The target was a DUF4258 domain-containing protein from Methanosarcinales.

Target sequence: MWKADIEHAIIHGEIIEEYEEDKPYPSCLIYGKDKKGDPIHIVCAFSSTIRVITIYHPDENKWIEYKRRK

Starting nanobody, numbered sequentially along the chain: QVQLVESVGGLVQPGDSLRLSCAASGPTSSYRNMAWFRQVPGKEREFVSHIALFDSTEYADSVEGRFTISRDSAKRTVYLQMNTLAPEDTAAYYCAAVAGLVLDYRSESYYASWGQGTLVTVSS

Computed backbone of the complex, before any changes:
Amino acid sequence: MWKADIEHAIIHGEIIEEYEEDKPYPSCLIYGKDKKGDPIHIVCAFSSTIRVITIYHPDENKWIEYKRRK
Amino acid sequence: QVQLVESVGGLVQPGDSLRLSCAASGPTSSYRNMAWFRQVPGKEREFVSHIALFDSTEYADSVEGRFTISRDSAKRTVYLQMNTLAPEDTAAYYCAAVAGLVLDYRSESYYASWGQGTLVTVSS
């Protein structure tokens, strides 16, 4: 069970990248915001259930508007 | 923002088929999770079908085997093929969409964008 603020970011966020060929399961990258309004990235995998793999604050030097890779 | 436009519904007889479409405009990512809901006047809106990332599909028990959701990414359009229609299928049908993931595809609260609805009437 995810924390409420992670669940909120997933629901209200935006899928910005798709990794259909990821192994062992397909995954996607979600742009969202934490409770302070700061950008976060959430990687989810799609096995028999949706699983959060990783959560991080995107590096502004690597991302345009935190949604597109530089 | 995603804008959703449903096709015209119709009046049909029991046993007939009807195909609804929902055209999405706006950011491409916003149409990846799309659904159909329906509402009989005086009742709560109920889940009908959902199509997700990678074209995974889900159906309400009451329509499974009769209805098929599909998507044409080239046209940014989602379809609901409704076969073997019965009077119980009479309702306003709504297209819905969300940019993020849908944790409970049956819950209307997860969908951010909604069409205006289209009436399907199945009479004897």

All structures and outcomes here are computed predictions, plausible but untested by experiment.

## Variant 1: R32F and V98Y

If R32F and V98Y were made, predicted binding would probably suffer. In CDR1, R32 had formed a salt bridge with target E18 and a hydrogen bond to the backbone of target I15, which a phenylalanine side chain cannot do. V98, in CDR3, had only grazed target I11. The variant could not be placed reliably, so neither substitution could be singled out.

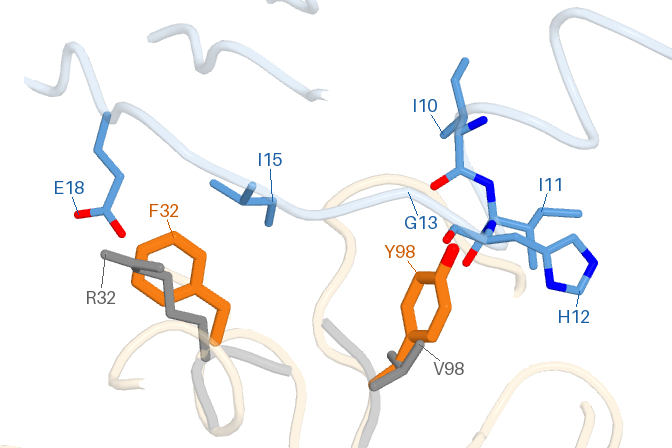
R32F and V98Y laid onto the earlier pose near target I11, I15 and E18, with old side chains gray, new ones orange and target residues blue. In every panel, a dashed line is a polar contact in that particular model; only those that persist from model to model count as bonds in the text.

## Variant 2: E58K and A99S

Introducing E58K and A99S gave a large improvement in predicted binding. Position 58, in CDR2, made no lasting target contact with either charge. In CDR3, A99 had rested against target E14 and paired backbones with I15, whereas S99 hydrogen-bonded to the backbone of target H12 and G13.

Binder V98 and G100 also engaged target I11, and binder L101 reached target C28, although binder R32 lost its backbone hydrogen bond. The hydroxyl may have reseated CDR3, but its effect was not separated from that of E58K. Both were carried forward.

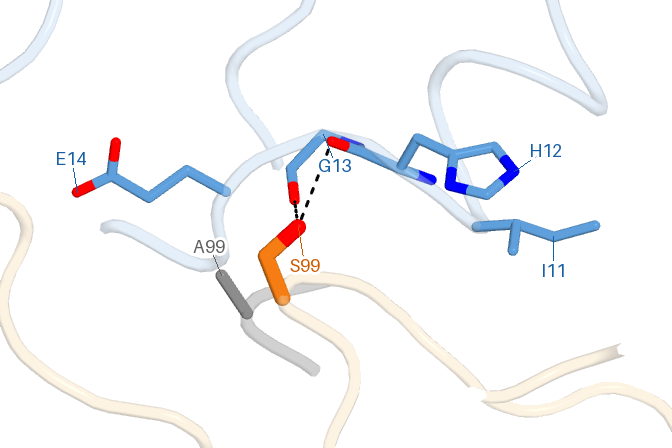
A99S beside target I11, H12, G13 and E14.

## Variant 3: A52L

Under A52L, computed affinity moved sharply downward from the best design so far. Neither side chain at this CDR2 position held a target contact, so the contacts offered no explanation. The extra bulk may have disturbed the neighboring binder residues L53 and F54.

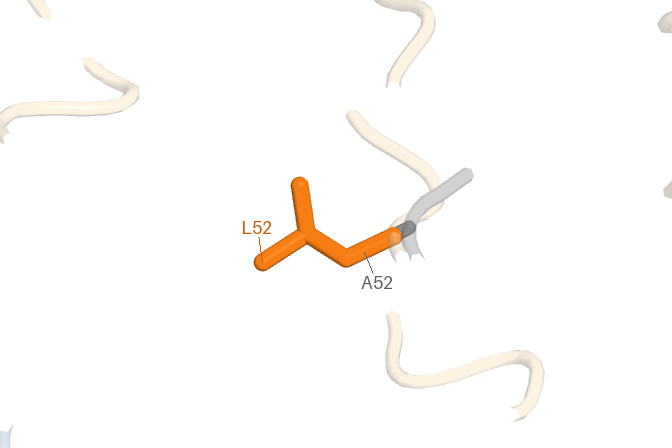
A52L, with no target residue close enough to be drawn.

## Variant 4: V102I

With V102I, the modelled binder appeared to hold the target less tightly. Valine and isoleucine at this CDR3 position both just brushed target I50, leaving the cost of the added carbon unexplained.

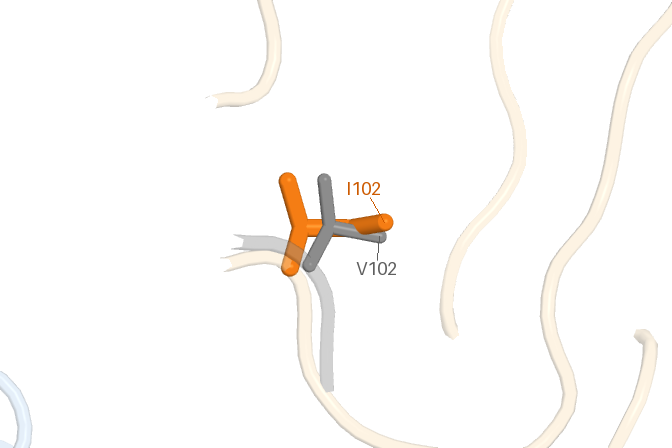
V102I, with no target residue within drawing range.

## Variant 5: S56R and V102I

The model suggested that S56R with V102I left affinity far lower than before. In CDR2, R56 skimmed target F46, where serine had made no regular contact, and binder I102 stayed marginal. Binder V98 and G100 lost their hold on target I11, and binder S99 traded its bond to target H12 for one to I15. The pair fared worse than V102I alone, suggesting that arginine added a cost in this particular background.

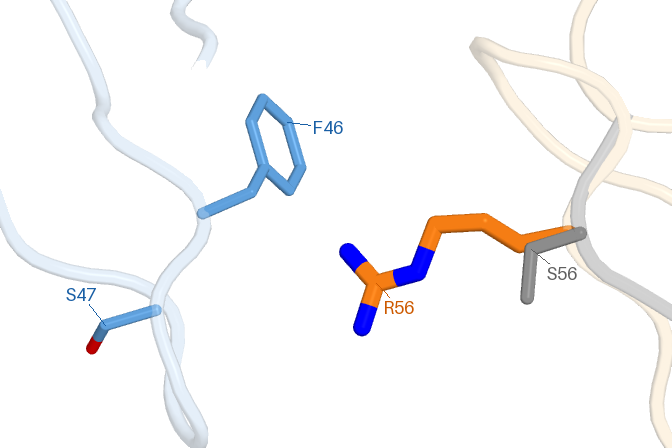
S56R near target F46 and S47.

## Variant 6: Y110F

If Y110F were made, binding would be expected to weaken greatly. Either ring on this CDR3 residue lay against target I11, and binder L53 even gained contact with target I15. The hydroxyl seemed to matter for a reason the contacts did not reveal, perhaps by supporting the loop's shape.

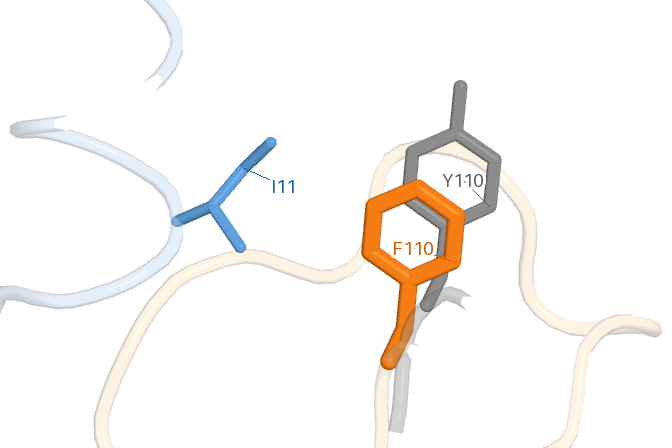
Y110F next to target I11.

## Variant 7: N33Y

Introducing N33Y brought a steep decline in predicted binding. N33, in CDR1, had only just reached target I15, and with tyrosine the model found no convincing arrangement of the complex. There was probably too little room for an aromatic ring.

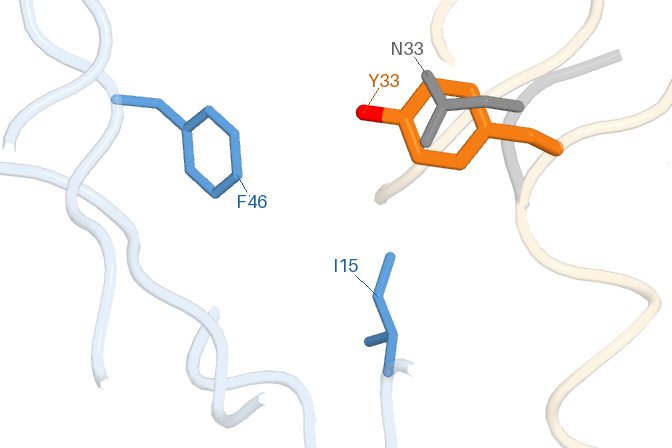
N33Y with target I15 and F46.

## Variant 8: N33S and L101K

Under N33S and L101K, modelled affinity fell a long way, and the binder's placement became uncertain. Binder N33 had been peripheral, but L101 in CDR3 had nestled among target I10, I15, C28, I30, C44, F46 and I50. Burying a charged lysine in that hydrophobic patch was the likelier problem, though serine's share was not isolated.

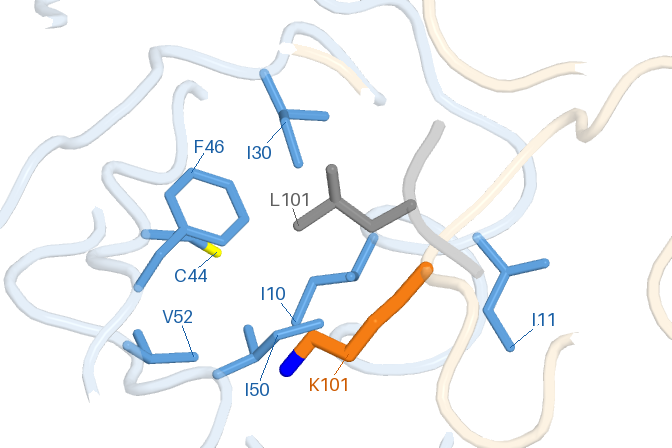
L101K laid onto the earlier pose among target residues including I10, I30, C44, F46 and I50.

## Variant 9: R32T

With R32T, the binder was predicted to bind much less tightly. Arginine had lain along target I15 and E18, pairing with the latter's charge. Threonine is short and neutral, so losing that reach and charge was a plausible cause, although no dependable structure emerged to confirm it.

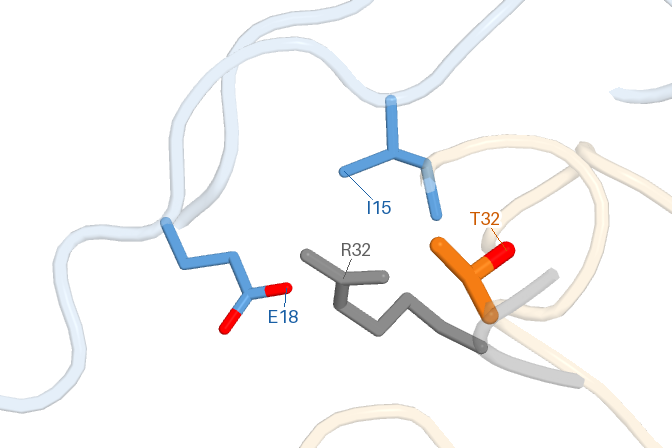
R32T laid onto the earlier pose beside target I15 and E18.

## Variant 10: N33V and F54M

The model suggested that N33V and F54M left affinity much lower, with no settled binding mode. In CDR2, F54 had packed against target E18, E20, P26 and F46, a surface that flexible methionine may cover less well than a flat ring. Valine also removed the polar group at binder position 33, so either substitution could have been responsible.

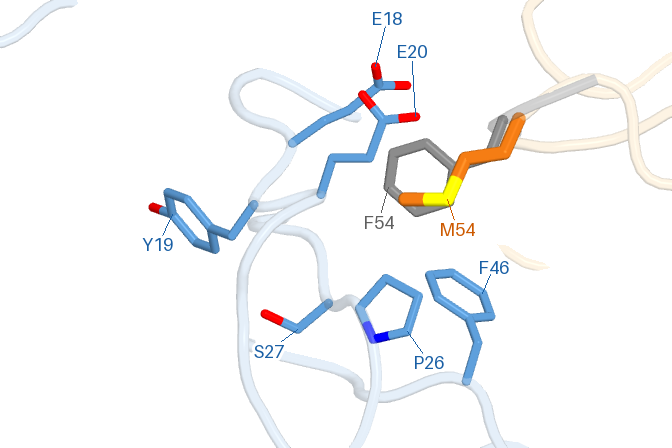
F54M among target residues including E18, E20, P26 and F46.

## Variant 11: N33T

If N33T were made, binding would probably improve, according to the model. Threonine gave up asparagine's faint contact with target I15, so the benefit looked indirect. Binder R32 regained its hydrogen bond to the backbone of target I15, while binder L53 and S29 packed against target I15 and E14, respectively.

In exchange, binder G100 lost its bond to target G13, and binder L101 its contact with target I15. A compact residue that is both branched and polar may have positioned CDR1 better. N33T joined E58K and A99S in the best design so far.

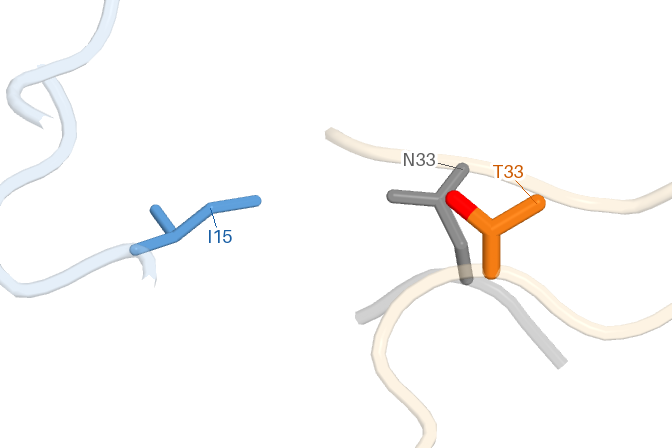
N33T near target I15.

## Variant 12: L53F and S99A

Introducing L53F and S99A produced a large drop in predicted binding, and no trustworthy structure. Binder L53 had fitted against target I15, E18, C28 and F46, where phenylalanine may have been too bulky. Returning binder position 99 to alanine also removed the hydroxyl near target H12 and G13, and these effects could not be disentangled.

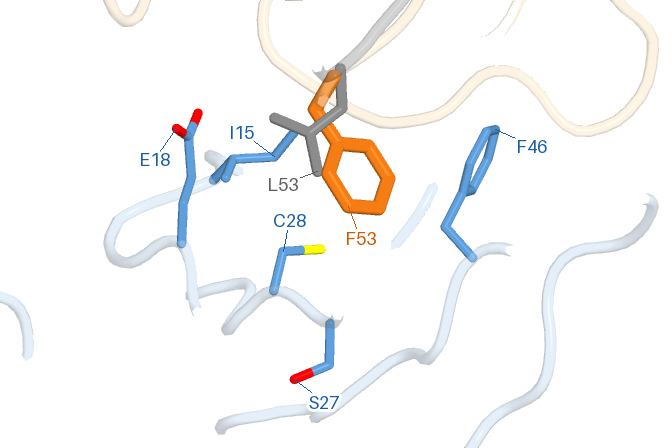
L53F with target I15, E18, S27, C28 and F46.

## Variant 13: T28A and S56R

Under T28A and S56R, computed affinity hardly moved. Position 28, in CDR1, had no persistent target contact before or after. Binder S56 by now rested on target F46, and arginine kept that contact while adding a hydrogen bond to the backbone of target S47. Ordering such a flexible side chain may have offset the new bond. Neither substitution was kept.

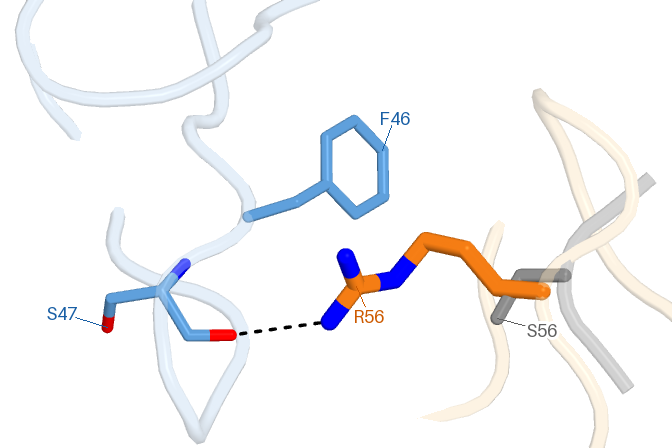
S56R alongside target F46 and S47.

## Variant 14: S99G

With S99G, the modelled binder appeared to bind far less tightly. The hydrogen bonds to the backbone of target H12 and G13 disappeared, leaving only a glancing contact with target I15. This supported a role for the serine side chain, though glycine may also have loosened CDR3.

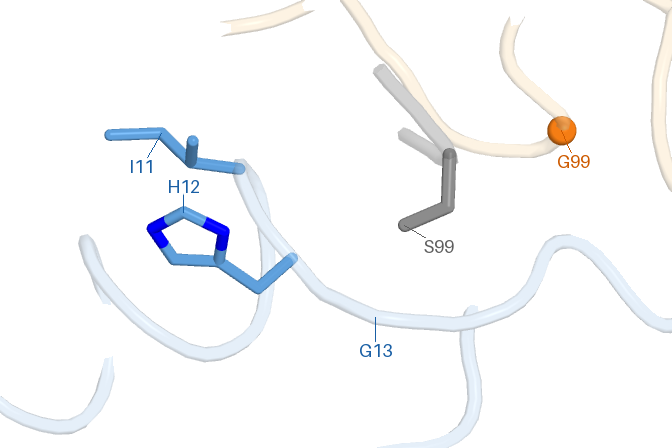
S99G beside target I11, H12 and G13.

## Variant 15: R32S

The model suggested that R32S left affinity lower than before. Serine still touched target I15 but lost the hydrogen bond to its backbone and the salt bridge to target E18. Binder K75 paired with that glutamate instead, apparently without fully replacing the arginine.

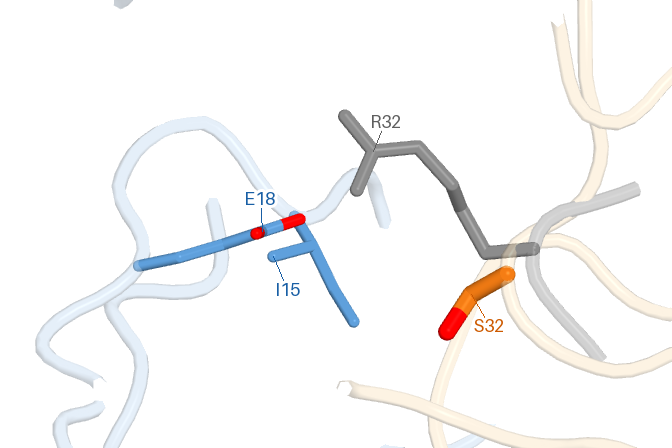
R32S with target I15 and E18.

## Variant 16: L103I

If L103I were made, predicted binding would be essentially untouched. Isoleucine at this CDR3 position kept leucine's contacts with target W2, E7 and I11, losing only target I50. The site seemed to accept either branched shape, and leucine was retained.

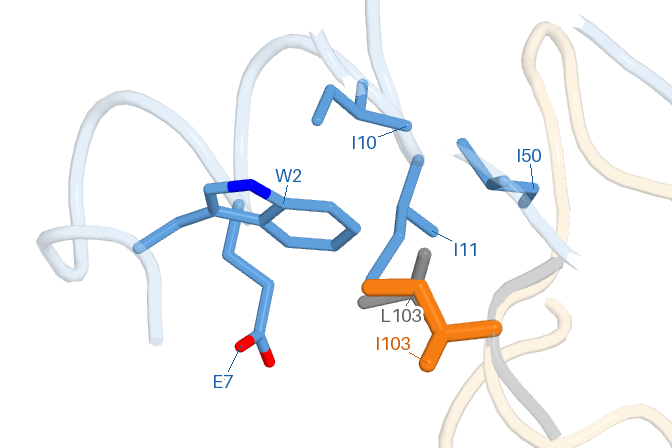
L103I among target W2, E7, I10, I11 and I50.

## What this target wants

The best design overall was variant 11, which carried N33T, E58K and A99S and was predicted to bind far better than the starting nanobody.

Final sequence: QVQLVESVGGLVQPGDSLRLSCAASGPTSSYRTMAWFRQVPGKEREFVSHIALFDSTKYADSVEGRFTISRDSAKRTVYLQMNTLAPEDTAAYYCAAVSGLVLDYRSESYYASWGQGTLVTVSS

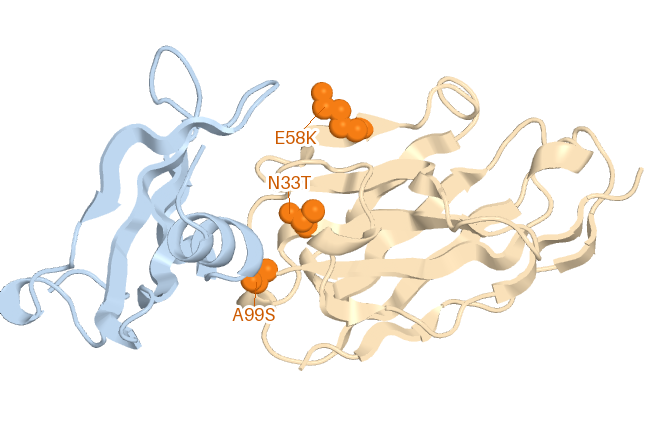
The final complex, with the target pale blue, the binder pale orange and side chains that differ from the start as orange spheres.

The predictions favored a hydrophobic center, with binder L101 against target I10, C28, I30, C44, F46 and I50. Binder L53 and F54 covered the adjoining surface around target F46, while leucine or isoleucine at binder position 103 and tyrosine at 110 covered target I11. The preferences at binder positions 53, 54 and 101 rested on contacts and paired substitutions, so they were less certain.

Around that center, the model preferred arginine at binder position 32 to reach target E18, serine at binder position 99 to meet the backbone of target H12 and G13, and threonine at binder position 33, apparently as indirect support. Binder K58 was retained with no demonstrated role of its own.

The predictions argued against replacing binder R32, stripping the hydroxyl from binder S99 or Y110 and, probably, putting a charge at binder position 101. They also disfavored the larger side chains tried at binder positions 33, 52 and 102, even though those positions made little or no contact with the target.